The antibody Fv studied here covers a mostly helical surface on a phage protein. A helix near the target's N-terminus and a helical stretch from its second half lie together, presenting lysines, acidic residues and polar amides.

Target sequence: MKKNYRTAYNQLKKLGVTVYEDDDGFRISGEDNYPEVWADYYCEFGGTVLDDFGVNHKINDILEKQGLFAEWENTGVLGVAEL

Starting Fv: VH: EVKLHQSGAELVNPGASVKISCKAPGYTSTRLAIEWVKQRPGHGLEWIGEIFLRRGTTNYNEKFKDKATFTADTSSNTAYMQLSSLTSDDSAVYYCAKGPFNYWGQGTTVTVSS VL: DIELTQSPSSMYASLGERVTITCKASQDVDDVLNWFQQKPGKSPKTLIYHADELQDGVPSRFSGSGSGQDYSLIISSLEFEDMGIYYCLQGDELPETFGGGTKLELK

The predicted pose of the binder on its target:
């Protein structure tokens, strides 16, 4: 895993976000939304903490600082890619 | 290489406000953080905080929370820092940098007249 | 706040000498550590990011090493243009914090 991915992974993990390491980077759970809402594909929990794509702004900020972004791979999993 | 361009030097009265700009090149993605740093002569570097241009989210060093306000204009790729209620302690060189501190602006000198 | 302690605070070195500057963090910063050079009257210039990654356009005589709490900047063979003040920064936890600086002067 490249250092920018490792840094983002570790910072998300410290924040309490559920993350999964894989061969090339990591993925973020879209199903672990208690006590804090992190990622909701259906935008059911809503409010101002999620962006228009159902991703918490804190996640987006950590990723962007490392030149990364999140996108849904399915309704329960966010993939992470380089900008 | 990303080059950040800051607004020019300011000479201001105590109690006034000043607004410093930091422009990223138009070819740069709006998916970036702008970091703000204070440097006083004989004092090291202090992190003031950051703004994420596209979403407008901010993080402030608690020390500067009541002093600095960050805004952004994504159409011009420009971040702004406003410093309020200026005192002589606010006289410094202020830098912006692209997060995570890959590239620095040229600095903006603020002088608060005594 | 994470404290960064740089050593030495200042030093003299000769051309061609190997120079090592250290930065000790008060806790593990997980390689989220940058090194900057600042020459008089200029803005800081990034040399190293992520503890050991060389910034584009920085001469290969500069390198970074370390992990956890203990990090070093190394200049393998000092050149005249390397005079200035060197700073470390941690970005692992907010607020981000700088070391106190190391002034490098020609002997």
């Amino acid at each position: 895993m490249k250092k920018n991915y490792r840094t983002a992974y570790n910072q998300l993990k410290k924040l309490g976000v559920t993350v999964y390491e894989d061969d090339d980077g990591f993925r973020i759970s879209g199903e672990d939304n208690y006590p804090e809402v992190w990622a909701d594909y259906y935008c059911e929990f809503g409010g101002t903490v999620l962006d228009d794509f159902g991703v918490n702004h804190k996640i987006n900020d950590i990723l962007e600082k490392q030149g990364l972004f999140a996108e849904w791979e399915n309704t329960g999993v966010l993939g992470v890619a380089e900008l | 290489e990303v080059k950040l361009h800051q607004s020019g030097a300011e000479l201001v009265n105590p109690g006034a406000s000043v607004k410093i700009s930091c422009k990223a090149p138009g070819y740069t993605s709006t998916r970036l953080a702008i970091e703000w740093v204070k440097q006083r002569p004989g004092h090291g570097l202090e992190w003031i905080g950051e703004i994420f241009l596209r979403r407008g989210t901010t993080n402030y060093n608690e020390k500067f929370k009541d002093k600095a306000t960050f805004t952004a204009d994504t159409s011009s790729n420009t971040a702004y820092m406003q410093l309020s209620s200026l005192t002589s302690d606010d006289s410094a060189v202020y830098y912006c940098a692209k997060g995570p501190f890959n590239y620095w602006g040229q600095g903006t000198t603020v002088t608060v007249s005594s | 706040d994470i404290e960064l302690t740089q050593s030495p605070s200042s030093m003299y070195a000769s051309l061609g000498e190997r120079v090592t500057i250290t930065c000790k963090a008060s806790q593990d910063v997980d390689d989220v550590l940058n090194w900057f050079q600042q020459k008089p009257g200029k803005s800081p210039k990034t040399l190293i990011y992520h503890a050991d990654e060389l910034q584009d356009g920085v001469p290969s005589r500069f390198s970074g090493s370390g992990s956890g709490q203990d990090y070093s900047l190394i200049i393998s063979s000092l050149e005249f243009e390397d005079m200035g003040i060197y700073y470390c920064l941690q970005g692992d936890e907010l607020p981000e914090t700088f070391g106190g600086g190391t002034k490098l002067e020609l002997k």

All complexes described here are models, and every binding outcome is a prediction drawn from them, not a measurement. Binder residues are marked HC (heavy chain) or LC (light chain), while unmarked residues belong to the target. Numbering runs sequentially along each chain. Each mutant is built on and compared with the baseline, the best design so far, which is initially the starting Fv.

LC E96K reverses the charge of a CDR-L3 glutamate that forms a salt bridge with Lys65. The mutant underperforms badly in silico and yields no reliable binding pose. Lys65 also pairs with HC Glu35 and HC Glu50, so the mutation probably replaces an attraction with a repulsion inside this acidic cluster.

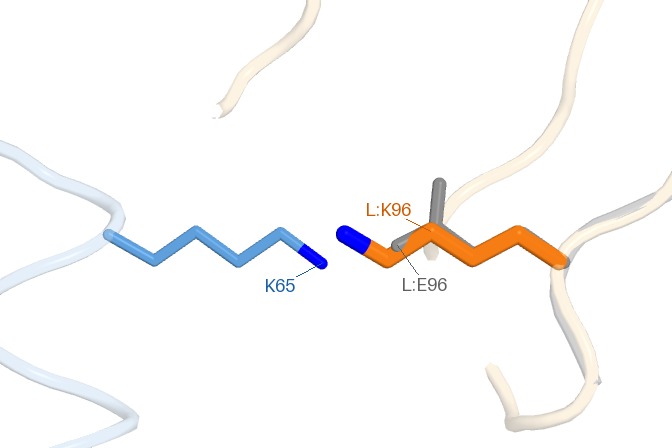
LC E96K near Lys65, overlaid on the baseline pose, with the old side chain gray, the new one orange and the target blue. Throughout, dashed lines are the polar contacts of just the one model drawn; the discussion ignores those that don't recur across predictions.

HC E35D/P100L changes two neighbors of Lys65: HC Glu35 in CDR-H1 pairs with its charge, and HC Pro100 in CDR-H3 packs against it. This mutant is expected to be a stronger binder and becomes the baseline. The shorter aspartate keeps the salt bridge and the leucine rests against Gln66, although the LC Gly91 backbone loses its hydrogen bond to Gln11. The fit around Lys65 may be better, but neither mutation can be credited separately.

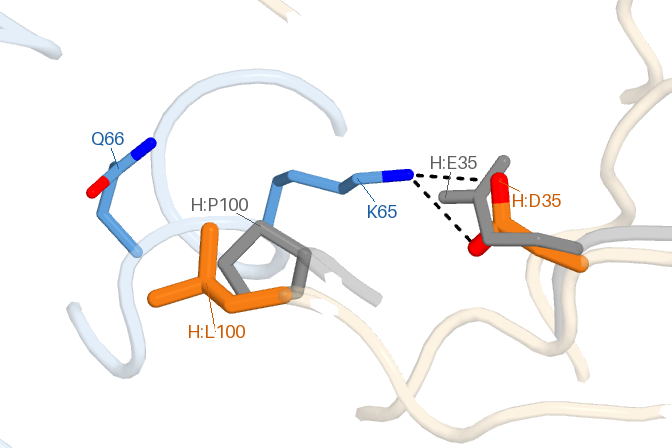
HC E35D/P100L with target residues Lys65 and Gln66.

HC R54S shortens a CDR-H2 arginine that only grazes Phe53. Predicted binding is about the same, and the baseline stands. The serine hydrogen-bonds to Glu64, as does the backbone of HC Leu32, and HC Thr57 settles against His57. These added contacts bring no clear benefit.

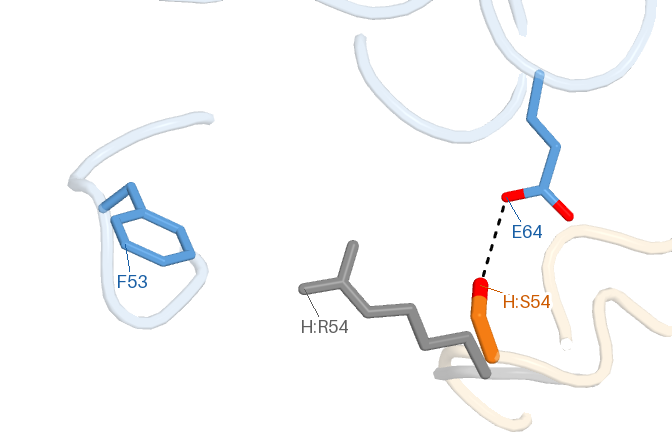
HC R54S with Phe53 and Glu64.

HC G99H adds a ring to a CDR-H3 glycine that lies at the edge of contact with Lys65. A much weaker binder is expected. The histidine does pack against Lys65, but it may crowd the acidic cluster or strain a loop that needs glycine's flexibility.

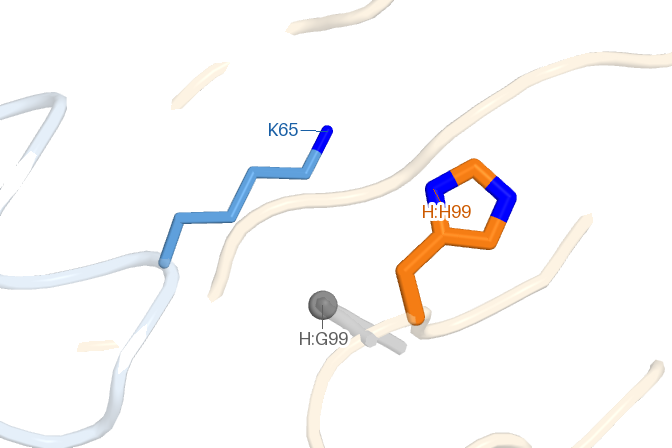
HC G99H beside Lys65.

HC E50G removes the CDR-H2 carboxylate that pairs with Lys65. In silico, the mutant underperforms by a wide margin, and its placement on the target is uncertain. The remaining acids apparently cannot make up for the missing charge and the gap it leaves.

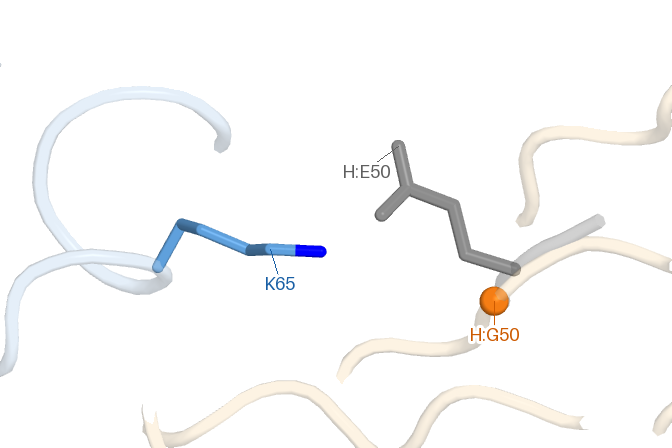
HC E50G with Lys65.

HC L32I exchanges a CDR-H1 leucine, in marginal contact with Glu64, for its β-branched isomer. The mutant outperforms the baseline in silico and replaces it. Isoleucine is just as peripheral to Glu64, while HC Thr57 gains packing against His57. That contact also appeared with HC R54S, to no advantage, so the contacts do not explain the gain. Better packing within the antibody is one possibility.

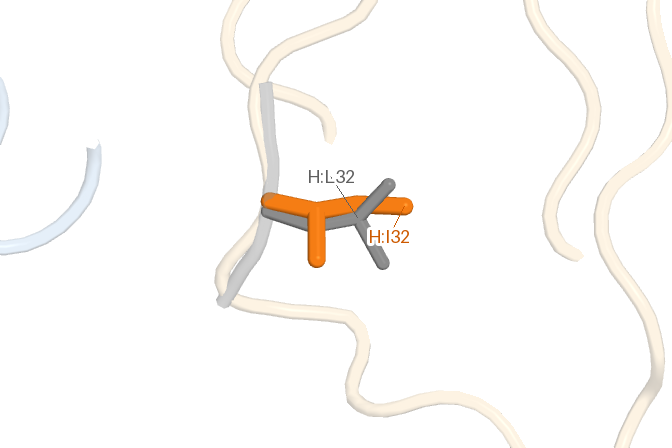
HC L32I, with no target residue near enough to be drawn.

HC L100T/LC D31T places threonines in both chains. In the current baseline, HC Leu100 lies against Lys65, and LC Asp31 in CDR-L1 forms a salt bridge with Lys3. The pair is expected to give a weaker binder. HC Thr100 only brushes Lys65 and Gln66, LC Thr31 makes no lasting contact, and the HC Gly99 backbone loses a hydrogen bond to Lys65. A new salt bridge from HC Arg54 to Glu64 seemingly fails to offset the looser hold on both lysines.

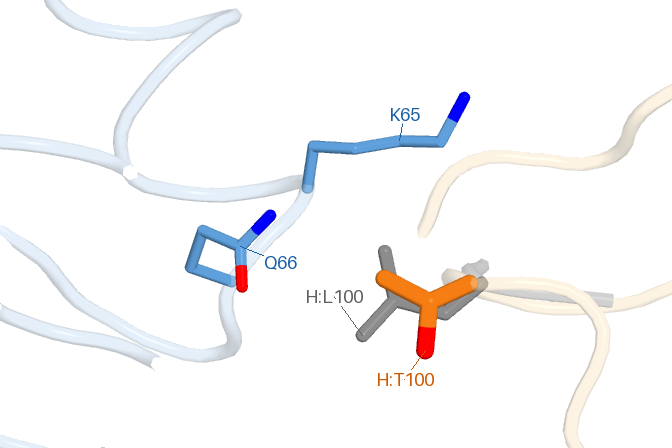
HC L100T with Lys65 and Gln66.

HC R31A/F52L trims two large side chains. HC Arg31 packs against Glu64 and Leu83, and HC Phe52 against Asp61. The mutant underperforms severely in silico. The alanine hardly reaches Glu64 and Gly67, while the leucine contacts Asp61 and Glu64. Nearby, HC Arg54 engages Glu64, HC Arg55 trades its salt bridge with Asp61 for one with Asp51, and both HC Arg55 and HC Thr57 stop packing on His57. One or both large residues probably keep CDR-H2 aligned with the helix.

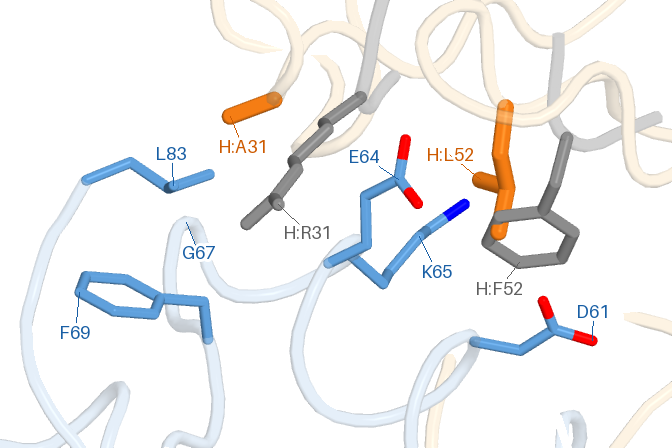
HC R31A/F52L with Asp61, Glu64, Lys65, Gly67, Phe69 and Leu83.

HC F52G/LC D52N removes the ring that rests on Asp61 and neutralizes a CDR-L2 aspartate paired with Lys3. The expected result is a far weaker binder, for which no dependable pose emerges. Lost packing, lost charge or both could be responsible.

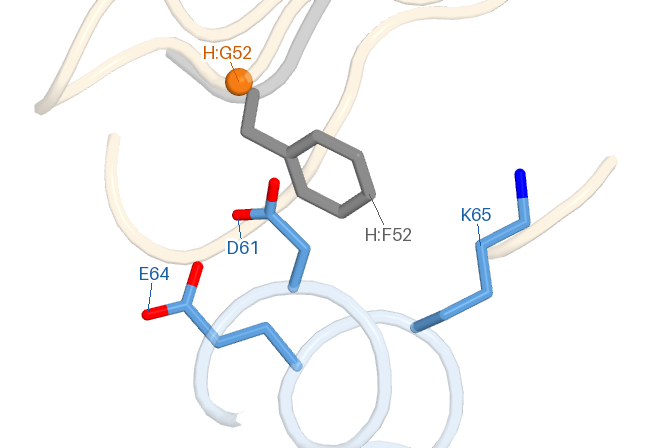
HC F52G overlaid on the baseline pose, with Asp61, Glu64 and Lys65.

HC R54S/F101Y combines the CDR-H2 serine with an added hydroxyl in CDR-H3. Neither original residue holds a steady target contact in this baseline. The mutant outperforms it in silico, and both mutations are carried forward. HC Ser54 only skims Glu64, HC Tyr101 makes no persistent contact, and HC Leu100 no longer packs against Lys65, so the contacts offer no explanation. The earlier neutral result for HC R54S hints at a role for the tyrosine, but it came from a different baseline.

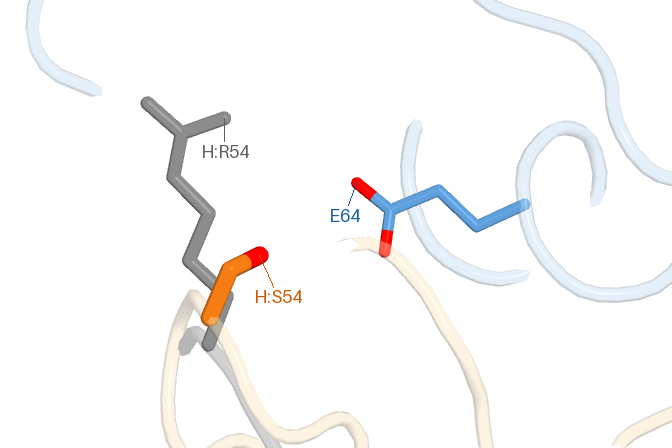
HC R54S beside Glu64.

HC R55Q neutralizes a well-connected arginine, which forms salt bridges with Asp61 and Glu64, hydrogen-bonds to His57, and packs along His57, Asn60 and Asp61. The mutant performs on a par with the baseline in silico and is not kept. Glutamine hydrogen-bonds to His57, Asn60 and Glu64 and packs against the latter two, while HC Thr57 adds packing on Asp61. A long, neutral hydrogen-bonding side chain can apparently stand in for the charge here.

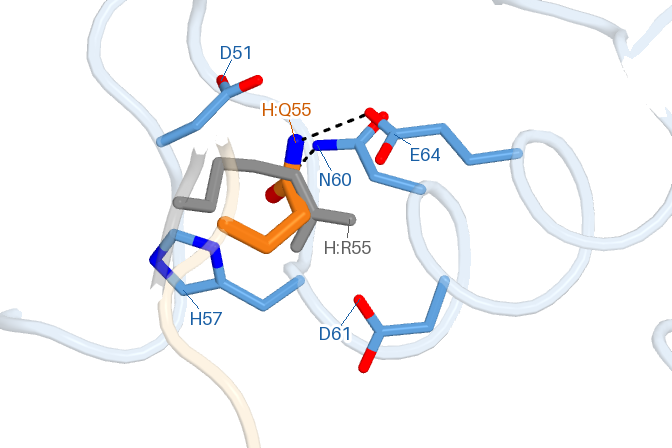
HC R55Q with Asp51, His57, Asn60, Asp61 and Glu64.

HC E50Y puts an aromatic ring in place of the glutamate bridging to Lys65. This is expected to be a much weaker binder. The tyrosine packs against the lysine but cannot balance its charge. Since both glycine and tyrosine fare poorly, the carboxylate itself is probably what matters.

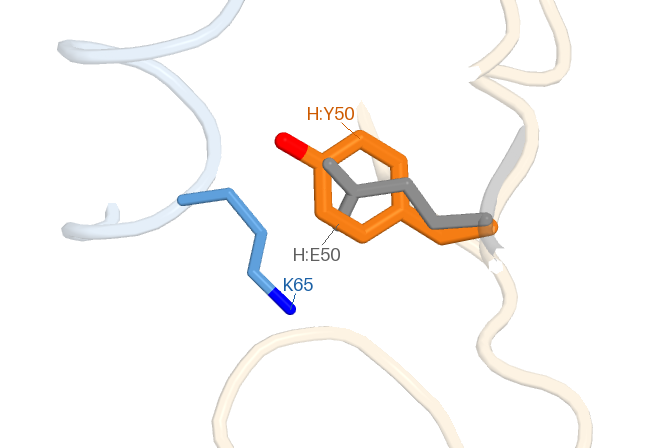
HC E50Y beside Lys65.

HC F52R/LC H50W alters a ring in each chain. HC Phe52 now lies across Asp61, Glu64 and Lys65. LC His50 packs against Lys3 and Asn4 and hydrogen-bonds to Gln66, and its backbone bonds to Lys3. The mutant underperforms heavily in silico, with no trustworthy pose. Arginine may be repelled by Lys65, or tryptophan may be too large for the space between the helices.

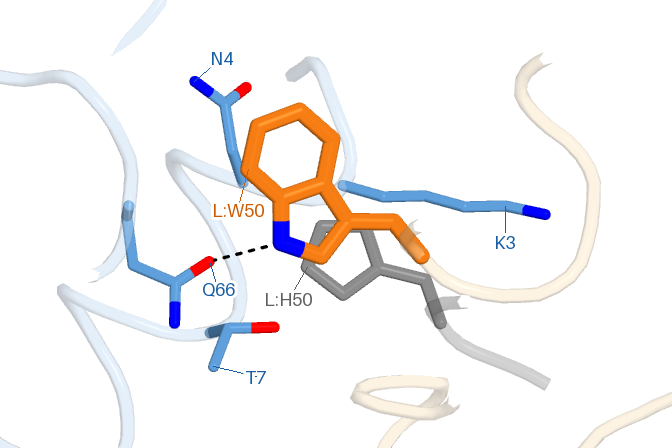
LC H50W with Lys3, Asn4, Thr7 and Gln66.

LC A51I enlarges a CDR-L2 alanine that only just reaches Lys3. The prediction is a far weaker binder. Isoleucine finds no stable target contact, LC Asp31 loses its salt bridge to Lys3, and LC Val32 comes away from Thr7. The added bulk probably displaces neighboring CDR-L1, showing how a residue with little contact of its own can still matter.

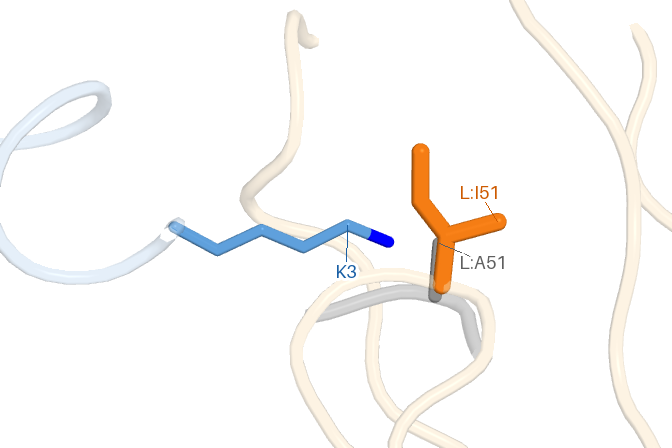
LC A51I near Lys3.

HC R31H/F52L replaces the arginine, which now forms a salt bridge with Glu64 as well as packing on it and Leu83, and the phenylalanine spanning Asp61, Glu64 and Lys65. In silico, the mutant greatly underperforms the baseline and has no well-defined pose. Histidine lacks arginine's reach and dependable charge, and leucine lacks the flat ring. As with HC R31A/F52L, their effects cannot be separated.

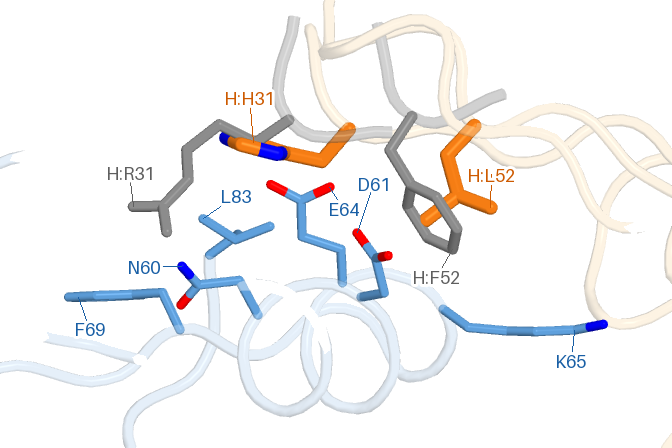
HC R31H/F52L with Asn60, Asp61, Glu64, Lys65, Phe69 and Leu83.

HC I32N makes a polar residue of the isoleucine on the fringe of Glu64. A weaker binder is expected. The asparagine gains backbone-mediated hydrogen bonding with Glu64, but HC Gly99 loses its bond to Lys65. The order of isoleucine, then leucine and asparagine behind it, suggests that hydrophobic shape matters more here than direct bonding to the target.

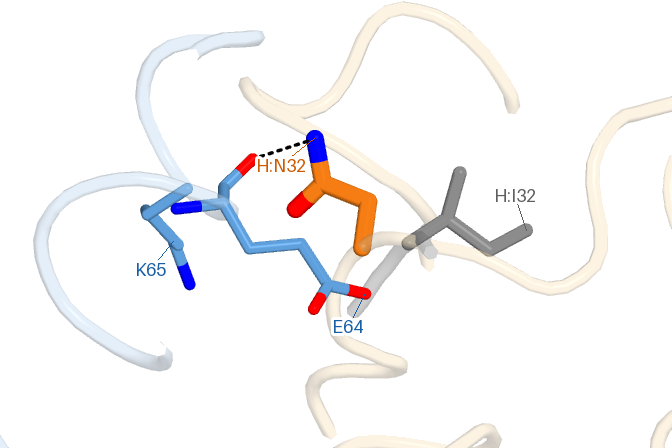
HC I32N with Glu64 and Lys65.

HC F52Y/LC H50L adds a hydroxyl to the ring covering Asp61, Glu64 and Lys65, and replaces the histidine linking Lys3 and Asn4 with Gln66. The mutant underperforms sharply in silico. The tyrosine packs only against Asp61. The leucine keeps the contacts with Lys3 and Asn4 and reaches Thr7, but cannot hydrogen-bond to Gln66. HC Gly99 also loses its bond to Lys65, and LC Val32 its packing on Thr7. Either mutation may shift how the Fv sits across the helices.

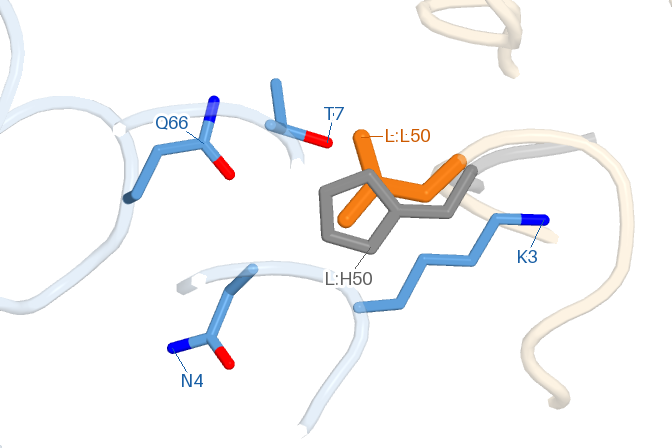
LC H50L with Lys3, Asn4, Thr7 and Gln66.

The best design overall carries HC L32I/E35D/R54S/P100L/F101Y with an unchanged light chain. It is expected to be a much stronger binder than the starting Fv, and its interface is modeled with confidence.

Final Fv: VH: EVKLHQSGAELVNPGASVKISCKAPGYTSTRIAIDWVKQRPGHGLEWIGEIFLSRGTTNYNEKFKDKATFTADTSSNTAYMQLSSLTSDDSAVYYCAKGLYNYWGQGTTVTVSS VL: DIELTQSPSSMYASLGERVTITCKASQDVDDVLNWFQQKPGKSPKTLIYHADELQDGVPSRFSGSGSGQDYSLIISSLEFEDMGIYYCLQGDELPETFGGGTKLELK

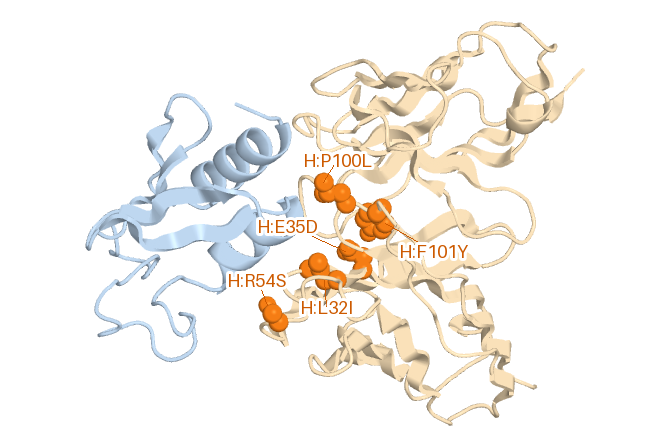
The whole final complex, with the target pale blue, the binder pale orange and the side chains that differ from the start as orange spheres.

The predictions favor, above all, an acidic cluster around Lys65, formed by HC Asp35, HC Glu50 and LC Glu96, with glycine kept at HC 99. On the other helix, they favor LC Asp31 and LC Asp52 facing Lys3, LC Val32 against Thr7, and a small residue at LC 51. LC Asp30 and LC Glu93 also meet Asn10 and Lys14 in the model, though neither is tested.

HC Arg31, HC Phe52 and LC His50 appear worth keeping, but the evidence for them, as for the aspartates at Lys3, comes from paired mutations. HC 55 accepts arginine or glutamine along the His57–Glu64 stretch, while isoleucine is preferred at HC 32. HC Ser54, HC Leu100 and HC Tyr101 are favored only in combinations. The changes to avoid, by these predictions, are removing or reversing the charges around Lys65, adding bulk at HC 99 or LC 51, and giving up the hydrophobic side chain at HC 32 for an extra hydrogen bond.